Client: Which surface of the target does this binder cover?

Consultant: The target is cytidine deaminase from Actinomycetes. The binder, a 78-residue minibinder, lays its third and fourth helices over the target's N-terminal segment and the neighbouring strands and loops. Structures and outcomes alike are computed predictions, with nothing measured in a lab.

Client: Here is the target: MDLYDSELEVIDVAESLAATLGADENHTVAAAVMDTYGRIHTGVNVHHFTGGPCAELVAIGNAAAAGAGPLVTIAAAGDGGRGLLSPCGRCRQVILDLHPDALVAVPRSGAAGPASSPSLLRGDHLGEEEPDRAVAGIPLARPCFGLFRTYRARAAAR

And the starting binder: SLEERFEAMTNAELLDLAKRYAAQAQERGPTEELIETIDMIMRILDRRLMRSKGTGAIDGAELFSLLQDFNKAAARLQ

The predicted pose of the binder on its target:
């Protein structure tokens, strides 16, 4: 099944915002999240040796500040044309806990950058893009057929 | 065509129909035909949501709750 227009827009917003980055090493990743009203909230990471939030966490915080309820689609993209990025372990746990039904756009296994065909995964399935790894402390659910909608050819064009 | 018939339906009618199909998939198990039909309805509603730009013309919470039920049903298809 192909991605929905709303899912494509979340990815496009994340990649477009990431394309504005690159001059400041403290901000190298952009994220976009969609709420149940179809509104998109964004964020960029804050990199610092004292620990700073990933772009996804900043976007989740911005959505919460705007009064958004549950989030439905989450995407993050790297600067310099790196394309979609999988969330780090901290962001995976936060997404699982706060927005367990959200779909997260991730690059397909073995691919990175704009040539990737993204998959959309629920928080409890994020380990499936790397099938030899399990989510720590939580047994993986059975593979979710149909949750792996693919971003056909668009990543290759960027 | 089936898609043309769905395109002519109201948002409320489409949501109601998709809920009935998702409940059927939950109760009796999914088939490829049933999942493809629900997917067709979901794509129409998603496009209409995007055109509304958050004006509330479609109940987004209801749509995305239905998406969750659809994803669970589709996951059971082998």
């Amino acid at each position: 099944m192909d991605l929905y227009d709303s899912e494509l827009e979340v990815i496009d917003v994340a990649e477009s915002l990431a394309a504005t980055l690159g001059a400041d090493e403290n901000h190298t990743v952009a994220a976009a999240v969609m709420d149940t009203y179809g509104r998109i909230h964004t964020g960029v990471n804050v990199h610092h040796f004292t620990g700073g939030p990933c772009a996804e966490l900043v976007a989740i915080g911005n959505a919460a500040a705007a009064g958004a309820g549950p989030l439905v689609t989450i995407a993050a993209a790297g600067d310099g044309g790196r394309g979609l990025l999988s969330p780090c372990g901290r962001c995976r746990q936060v997404i699982l806990d706060l927005h367990p039904d959200a779909l997260v756009a991730v690059p397909r296994s073995g691919a990175a950058g704009p040539a990737s065909s993204p998959s959309l995964l629920r928080g409890d399935h994020l380990g499936e893009e790397e099938p030899d790894r399990a989510v720590a402390g939580i047994p993986l659910a059975r593979p979710c057929f149909g949750l792996f909608r693919t971003y056909r050819a668009r990543a290759a064009a960027r | 065509s089936l898609e043309e018939r769905f395109e002519a339906m109201t948002n409320a009618e489409l949501l109601d129909l998709a809920k009935r199909y998702a409940a059927q998939a939950q109760e009796r198990g999914p088939t490829e035909e049933l999942i493809e039909t629900i997917d067709m309805i979901m794509r129409i509603l998603d496009r209409r949501l995007m055109r509304s730009k958050g004006t509330g013309a479609i109940d987004g919470a209801e749509l995305f709750s239905l998406l969750q039920d659809f994803n669970k049903a589709a996951a059971r298809l082998q």

Each candidate makes substitutions in the incumbent, the best binder so far, and is compared with it. What about L to Y at position 67 with A to W at position 74?

Consultant: Predicted binding is about the same, so the start remains the incumbent. Tyrosine rests against target Y4 as leucine does. Tryptophan reaches target M1 and F148, where alanine only grazes F145, but the binder shifts and gains nothing overall.

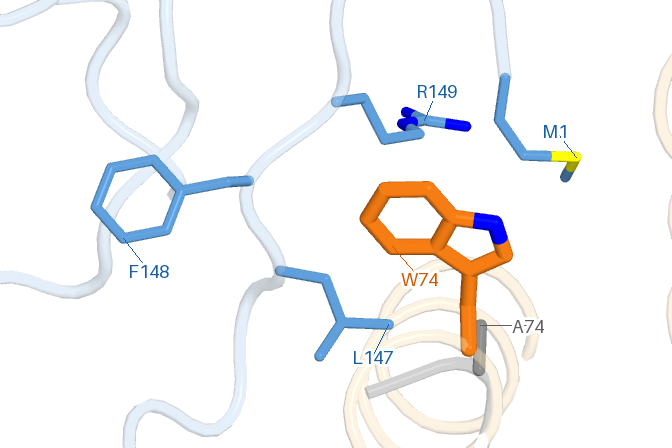
A to W at position 74 near target M1 and F148, with the old side chain gray, the new one orange and target residues blue. Only one of the repeated predictions is pictured each time, with dashes for its possible hydrogen bonds; only those that persist from model to model count as bonds in the text.

Client: And D to V at position 39 with M to F at position 50?

Consultant: This candidate is expected to be a far weaker binder, and it cannot be placed reliably. Valine cannot make aspartate's hydrogen bond to target Y4, and a rigid ring may fit poorly where flexible methionine lies across target D5, S6, E9 and M34. Either could be responsible.

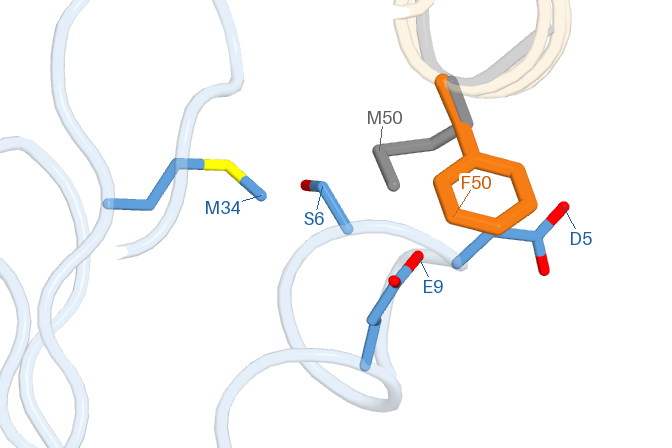
M to F at position 50, overlaid on the earlier pose beside target D5, S6, E9 and M34.

Client: What does K to R at position 72 do?

Consultant: It leaves predicted binding essentially unchanged and is not kept. Lysine has no steady partner here, while arginine forms a salt bridge with target D101. Binder A61 and F64 also gain contacts, to no evident benefit.

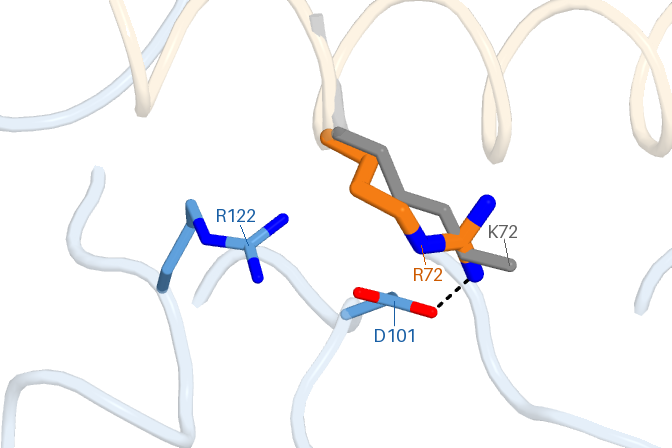
K to R at position 72, with target D101 and R122.

Client: How about R to D at position 43 with F to W at position 64?

Consultant: The pair is predicted to diminish binding greatly, leaving no trustworthy pose. Binder R43 hydrogen-bonds to the backbone of target D2 and L3, and aspartate would put negative charge beside that acidic stretch. Tryptophan may also crowd target T36 and V72, where phenylalanine sits.

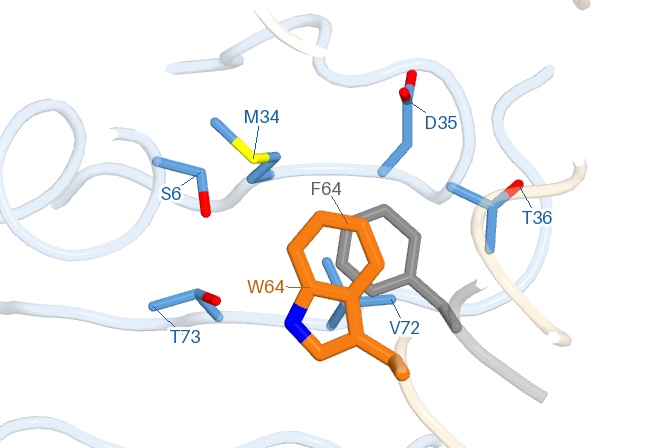
F to W at position 64, among target M34, T36 and V72.

Client: And D to P at position 46?

Consultant: Expect a much weaker binder, with no dependable placement. Binder D46 hydrogen-bonds to the backbone of target D5 and S6 and to the S6 side chain, apparently capping the start of a target helix. Proline cannot do that, and may also distort binder helix 3.

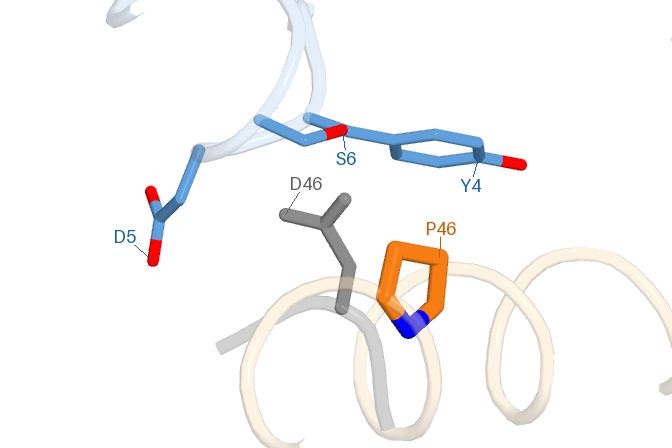
D to P at position 46, beside target Y4, D5 and S6.

Client: What about D to E at position 39 with N to Q at position 71?

Consultant: Together they are predicted to diminish binding. The binder shifts, and glutamate keeps the contact with target M1 but loses the hydrogen bond to target Y4. Glutamine trades asparagine's packing against target L147 for a brush with L103. The chemistry is conserved, so extra length at either site may be the trouble.

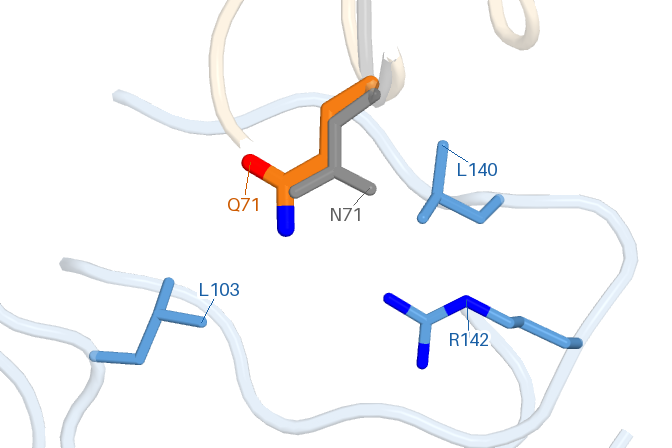
N to Q at position 71, near target L103, L140 and R142.

Client: How does E to Q at position 32 with Q to Y at position 68 fare?

Consultant: It is expected to be a stronger binder and becomes the incumbent. Binder Q68 lies against target D101 alone, whereas tyrosine, in a shifted pose, hydrogen-bonds to it and spreads over target T36, P70 and V72. Position 32 goes from no steady contact to skimming target F145. The ring looks useful, but neither substitution is isolated.

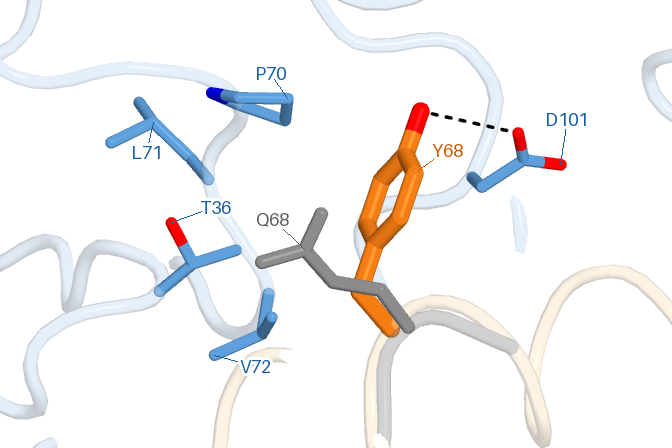
Q to Y at position 68, with target T36, P70, V72 and D101.

Client: And G to P at position 60?

Consultant: That is predicted to boost binding greatly, and it carries forward. The contacts do not explain it, since both residues only graze target T36 and Y37. Proline may stiffen the beginning of helix 4, where glycine allows more motion.

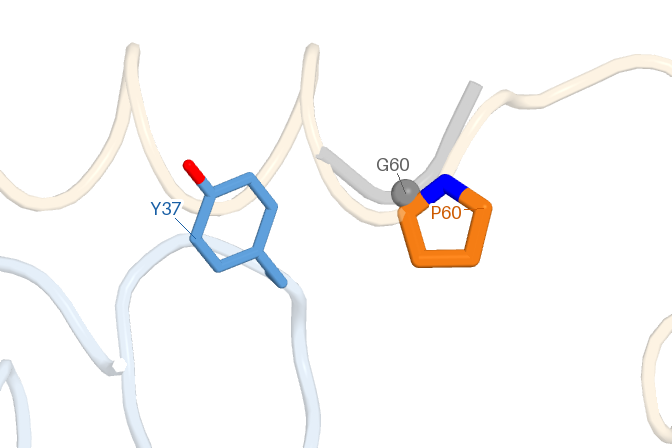
G to P at position 60, beside target Y37.

Client: What about A to V at position 22 with L to Y at position 63?

Consultant: A stronger binder is expected, so both join the incumbent. Position 22 has no steady target contact either way, while tyrosine, unlike leucine, lightly touches target Y4 and S6. Salt bridges form from binder K53 to target E9 and from binder K72 to target D101, so the benefit may be indirect.

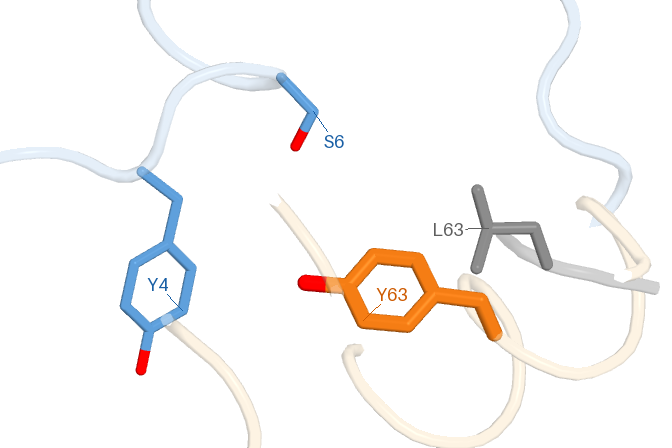
L to Y at position 63, near target Y4 and S6.

Client: And F to Y at position 64 with Y to G at position 68?

Consultant: Predicted binding holds level, and the incumbent stays. Either ring at position 64 covers target S6, M34, T36 and G38. Glycine gives up tyrosine's packing and its hydrogen bond to target D101, and the binder shifts. Either binder Y68 is dispensable here or the other substitution compensates.

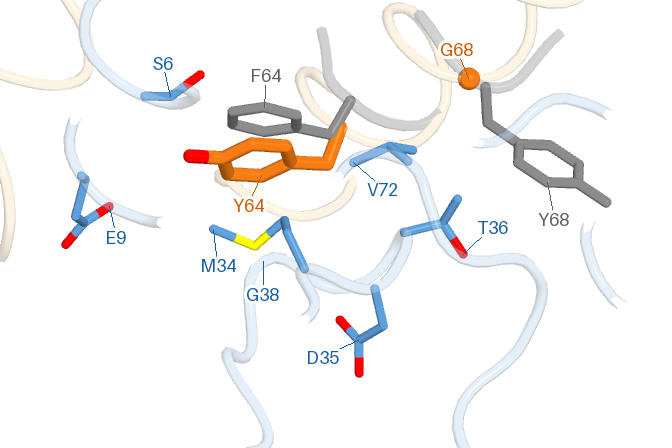
F to Y at position 64 and Y to G at position 68, with target S6, M34, T36 and V72.

Client: What comes of M to A at position 42 with A to Y at position 75?

Consultant: No real change in binding is expected, and neither is kept. The pose moves, but alanine still meets target Y4, suggesting that methionine's length is unnecessary. At position 75, packing against target R122 gives way to a faint touch on target Y151.

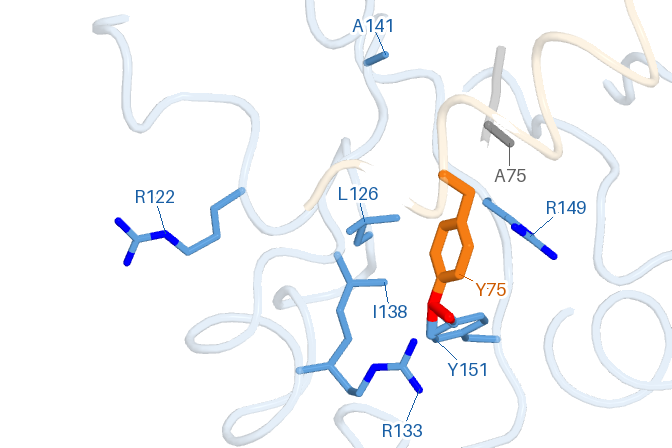
A to Y at position 75, near target R122 and Y151.

Client: How about D to V at position 46 with Y to K at position 63?

Consultant: This candidate is predicted to diminish binding sharply. The binder moves, both new residues merely brush target T36, and the salt bridges to target E9 and D101 disappear. Valine cannot replace aspartate's hydrogen bonds to target D5 and S6, which fits the proline result at position 46, though lysine may contribute.

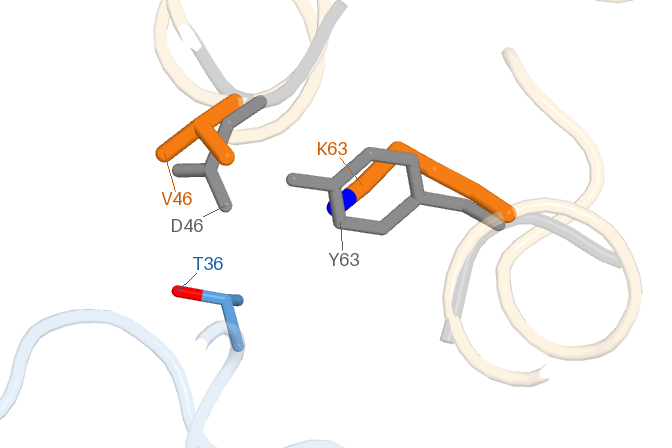
D to V at position 46 and Y to K at position 63, with target T36.

Client: And Q to E at position 32 with Q to N at position 78?

Consultant: Modelled binding is much the same, so the incumbent stands. Glutamate loses the contact that glutamine now makes with target Y151, apparently at little cost. Position 78 has no lasting partner in either form.

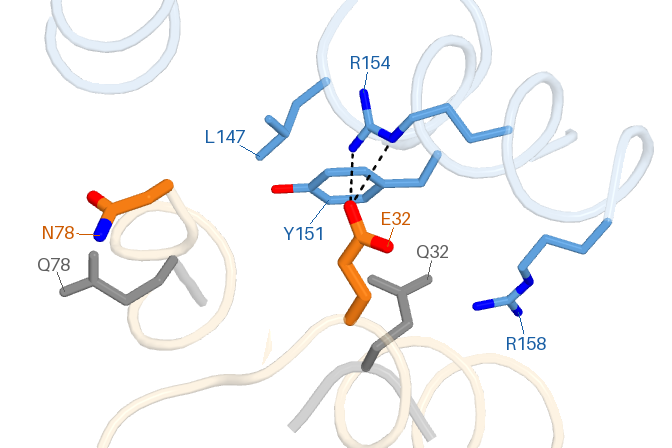
Q to E at position 32 and Q to N at position 78, with target L147, Y151, R154 and R158.

Client: What about M to W at position 42 with A to Y at position 61?

Consultant: The result is expected to be a far weaker binder. Tryptophan still meets target Y4, and tyrosine adds target T36 to alanine's contact with Y37. However, the pose shifts and binder R43 loses its hydrogen bond to the target L3 backbone. One or both large rings may wedge the surfaces out of register.

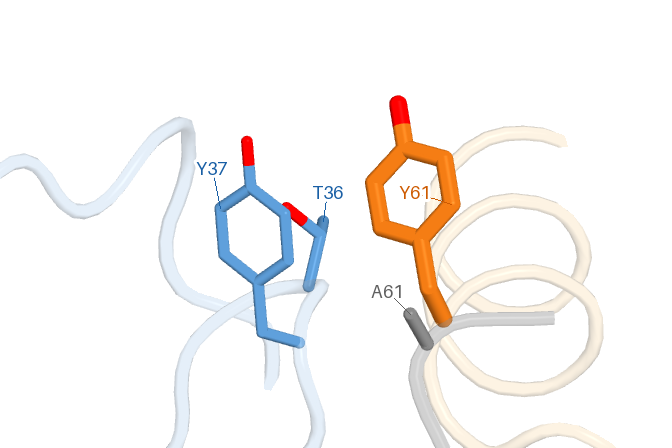
A to Y at position 61, beside target T36 and Y37.

Client: And Q to E at position 32 with E to A at position 36?

Consultant: Binding is predicted to stay about level, and neither is adopted. Position 32 again lets go of target Y151, and alanine drops glutamate's glancing contacts with target L147 and Y151. This edge seems to contribute little.

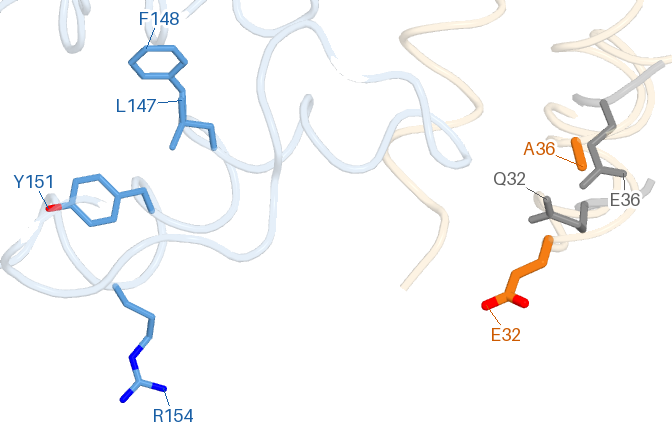
Q to E at position 32 and E to A at position 36, near target L147, F148 and Y151.

Client: How does R to Y at position 43 with Y to L at position 63 do?

Consultant: It is predicted to diminish binding severely, and no reliable pose emerges. Leucine may forfeit light contacts with target Y4 and S6, but earlier incumbents dock with it. Suspicion therefore falls on losing arginine's hydrogen bonds to the target D2 and L3 backbone.

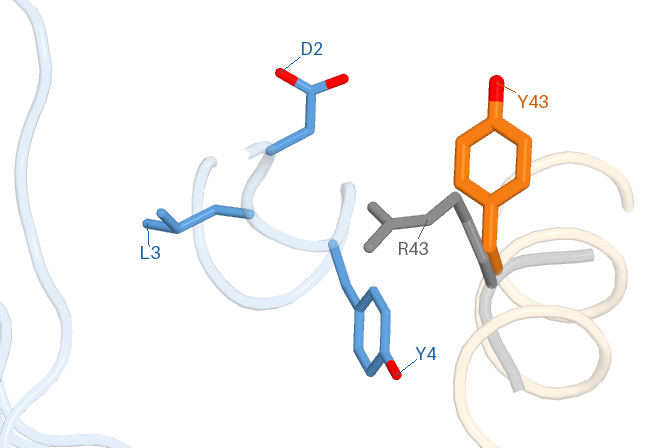
R to Y at position 43, overlaid on the earlier pose beside target D2, L3 and Y4.

Client: What about K to P at position 53?

Consultant: Expected binding hardly moves, and lysine stays. Its salt bridge to target E9 is lost with proline, so that pairing looks optional. This position lies in a loop, which probably accommodates proline more easily than the middle of a helix.

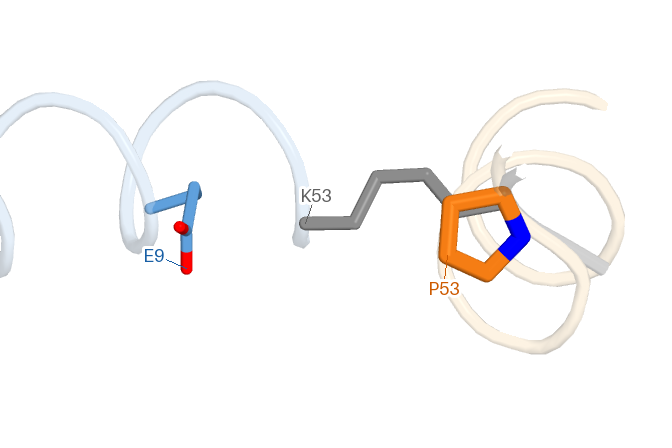
K to P at position 53, with target E9.

Client: And E to K at position 36?

Consultant: The charge reversal is predicted to leave binding about where it is, so it is not kept. Glutamate only skims target L147 and Y151, and lysine finds no steady partner, consistent with a peripheral site.

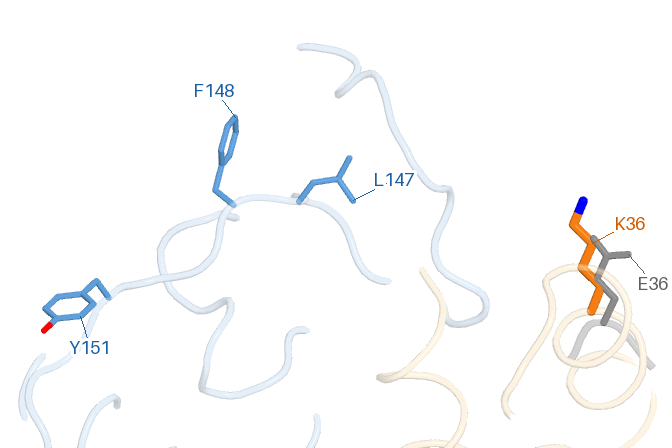
E to K at position 36, near target L147, F148 and Y151.

Client: Which design is best overall?

Consultant: The incumbent, which is expected to be a far stronger binder than the start. It carries A to V at position 22, E to Q at position 32, G to P at position 60, L to Y at position 63 and Q to Y at position 68.

Its sequence is: SLEERFEAMTNAELLDLAKRYVAQAQERGPTQELIETIDMIMRILDRRLMRSKGTGAIDPAEYFSLLYDFNKAAARLQ

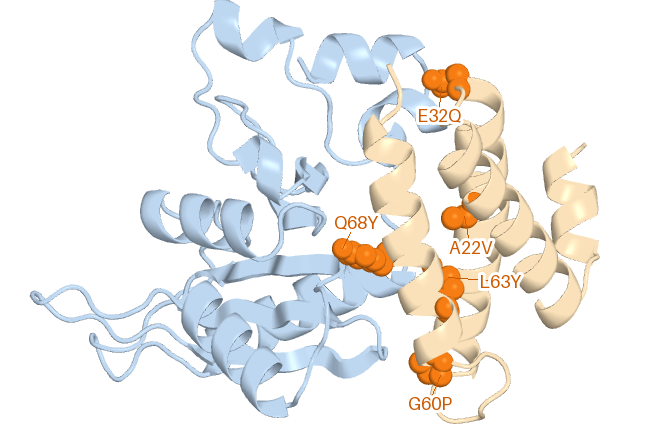
The final complex, with the target pale blue, the binder pale orange and side chains that differ from the start as orange spheres.

Client: So what does this target want from a binder?

Consultant: The predictions favor a polar grip on the target's N-terminal segment: binder R43 bonding to the backbone of target D2 and L3, binder D46 to target D5 and S6, and probably binder D39 to target Y4. Every candidate altering one of these fares worse, although only position 46 is changed alone.

On binder helix 4, they favor proline at position 60, the clearest single gain, and accept phenylalanine or tyrosine at position 64 over target M34 and T36. Tyrosines at positions 63 and 68 accompany gains, but neither earns sole credit. Binder positions 32, 36, 53 and 72 look tolerant, and salt bridges to target E9 and D101 seem to add little.

The predictions argue against proline at position 46 and, more tentatively because those substitutions come in pairs, against bulkier side chains at positions 42, 50 and 61 or tryptophan at position 64.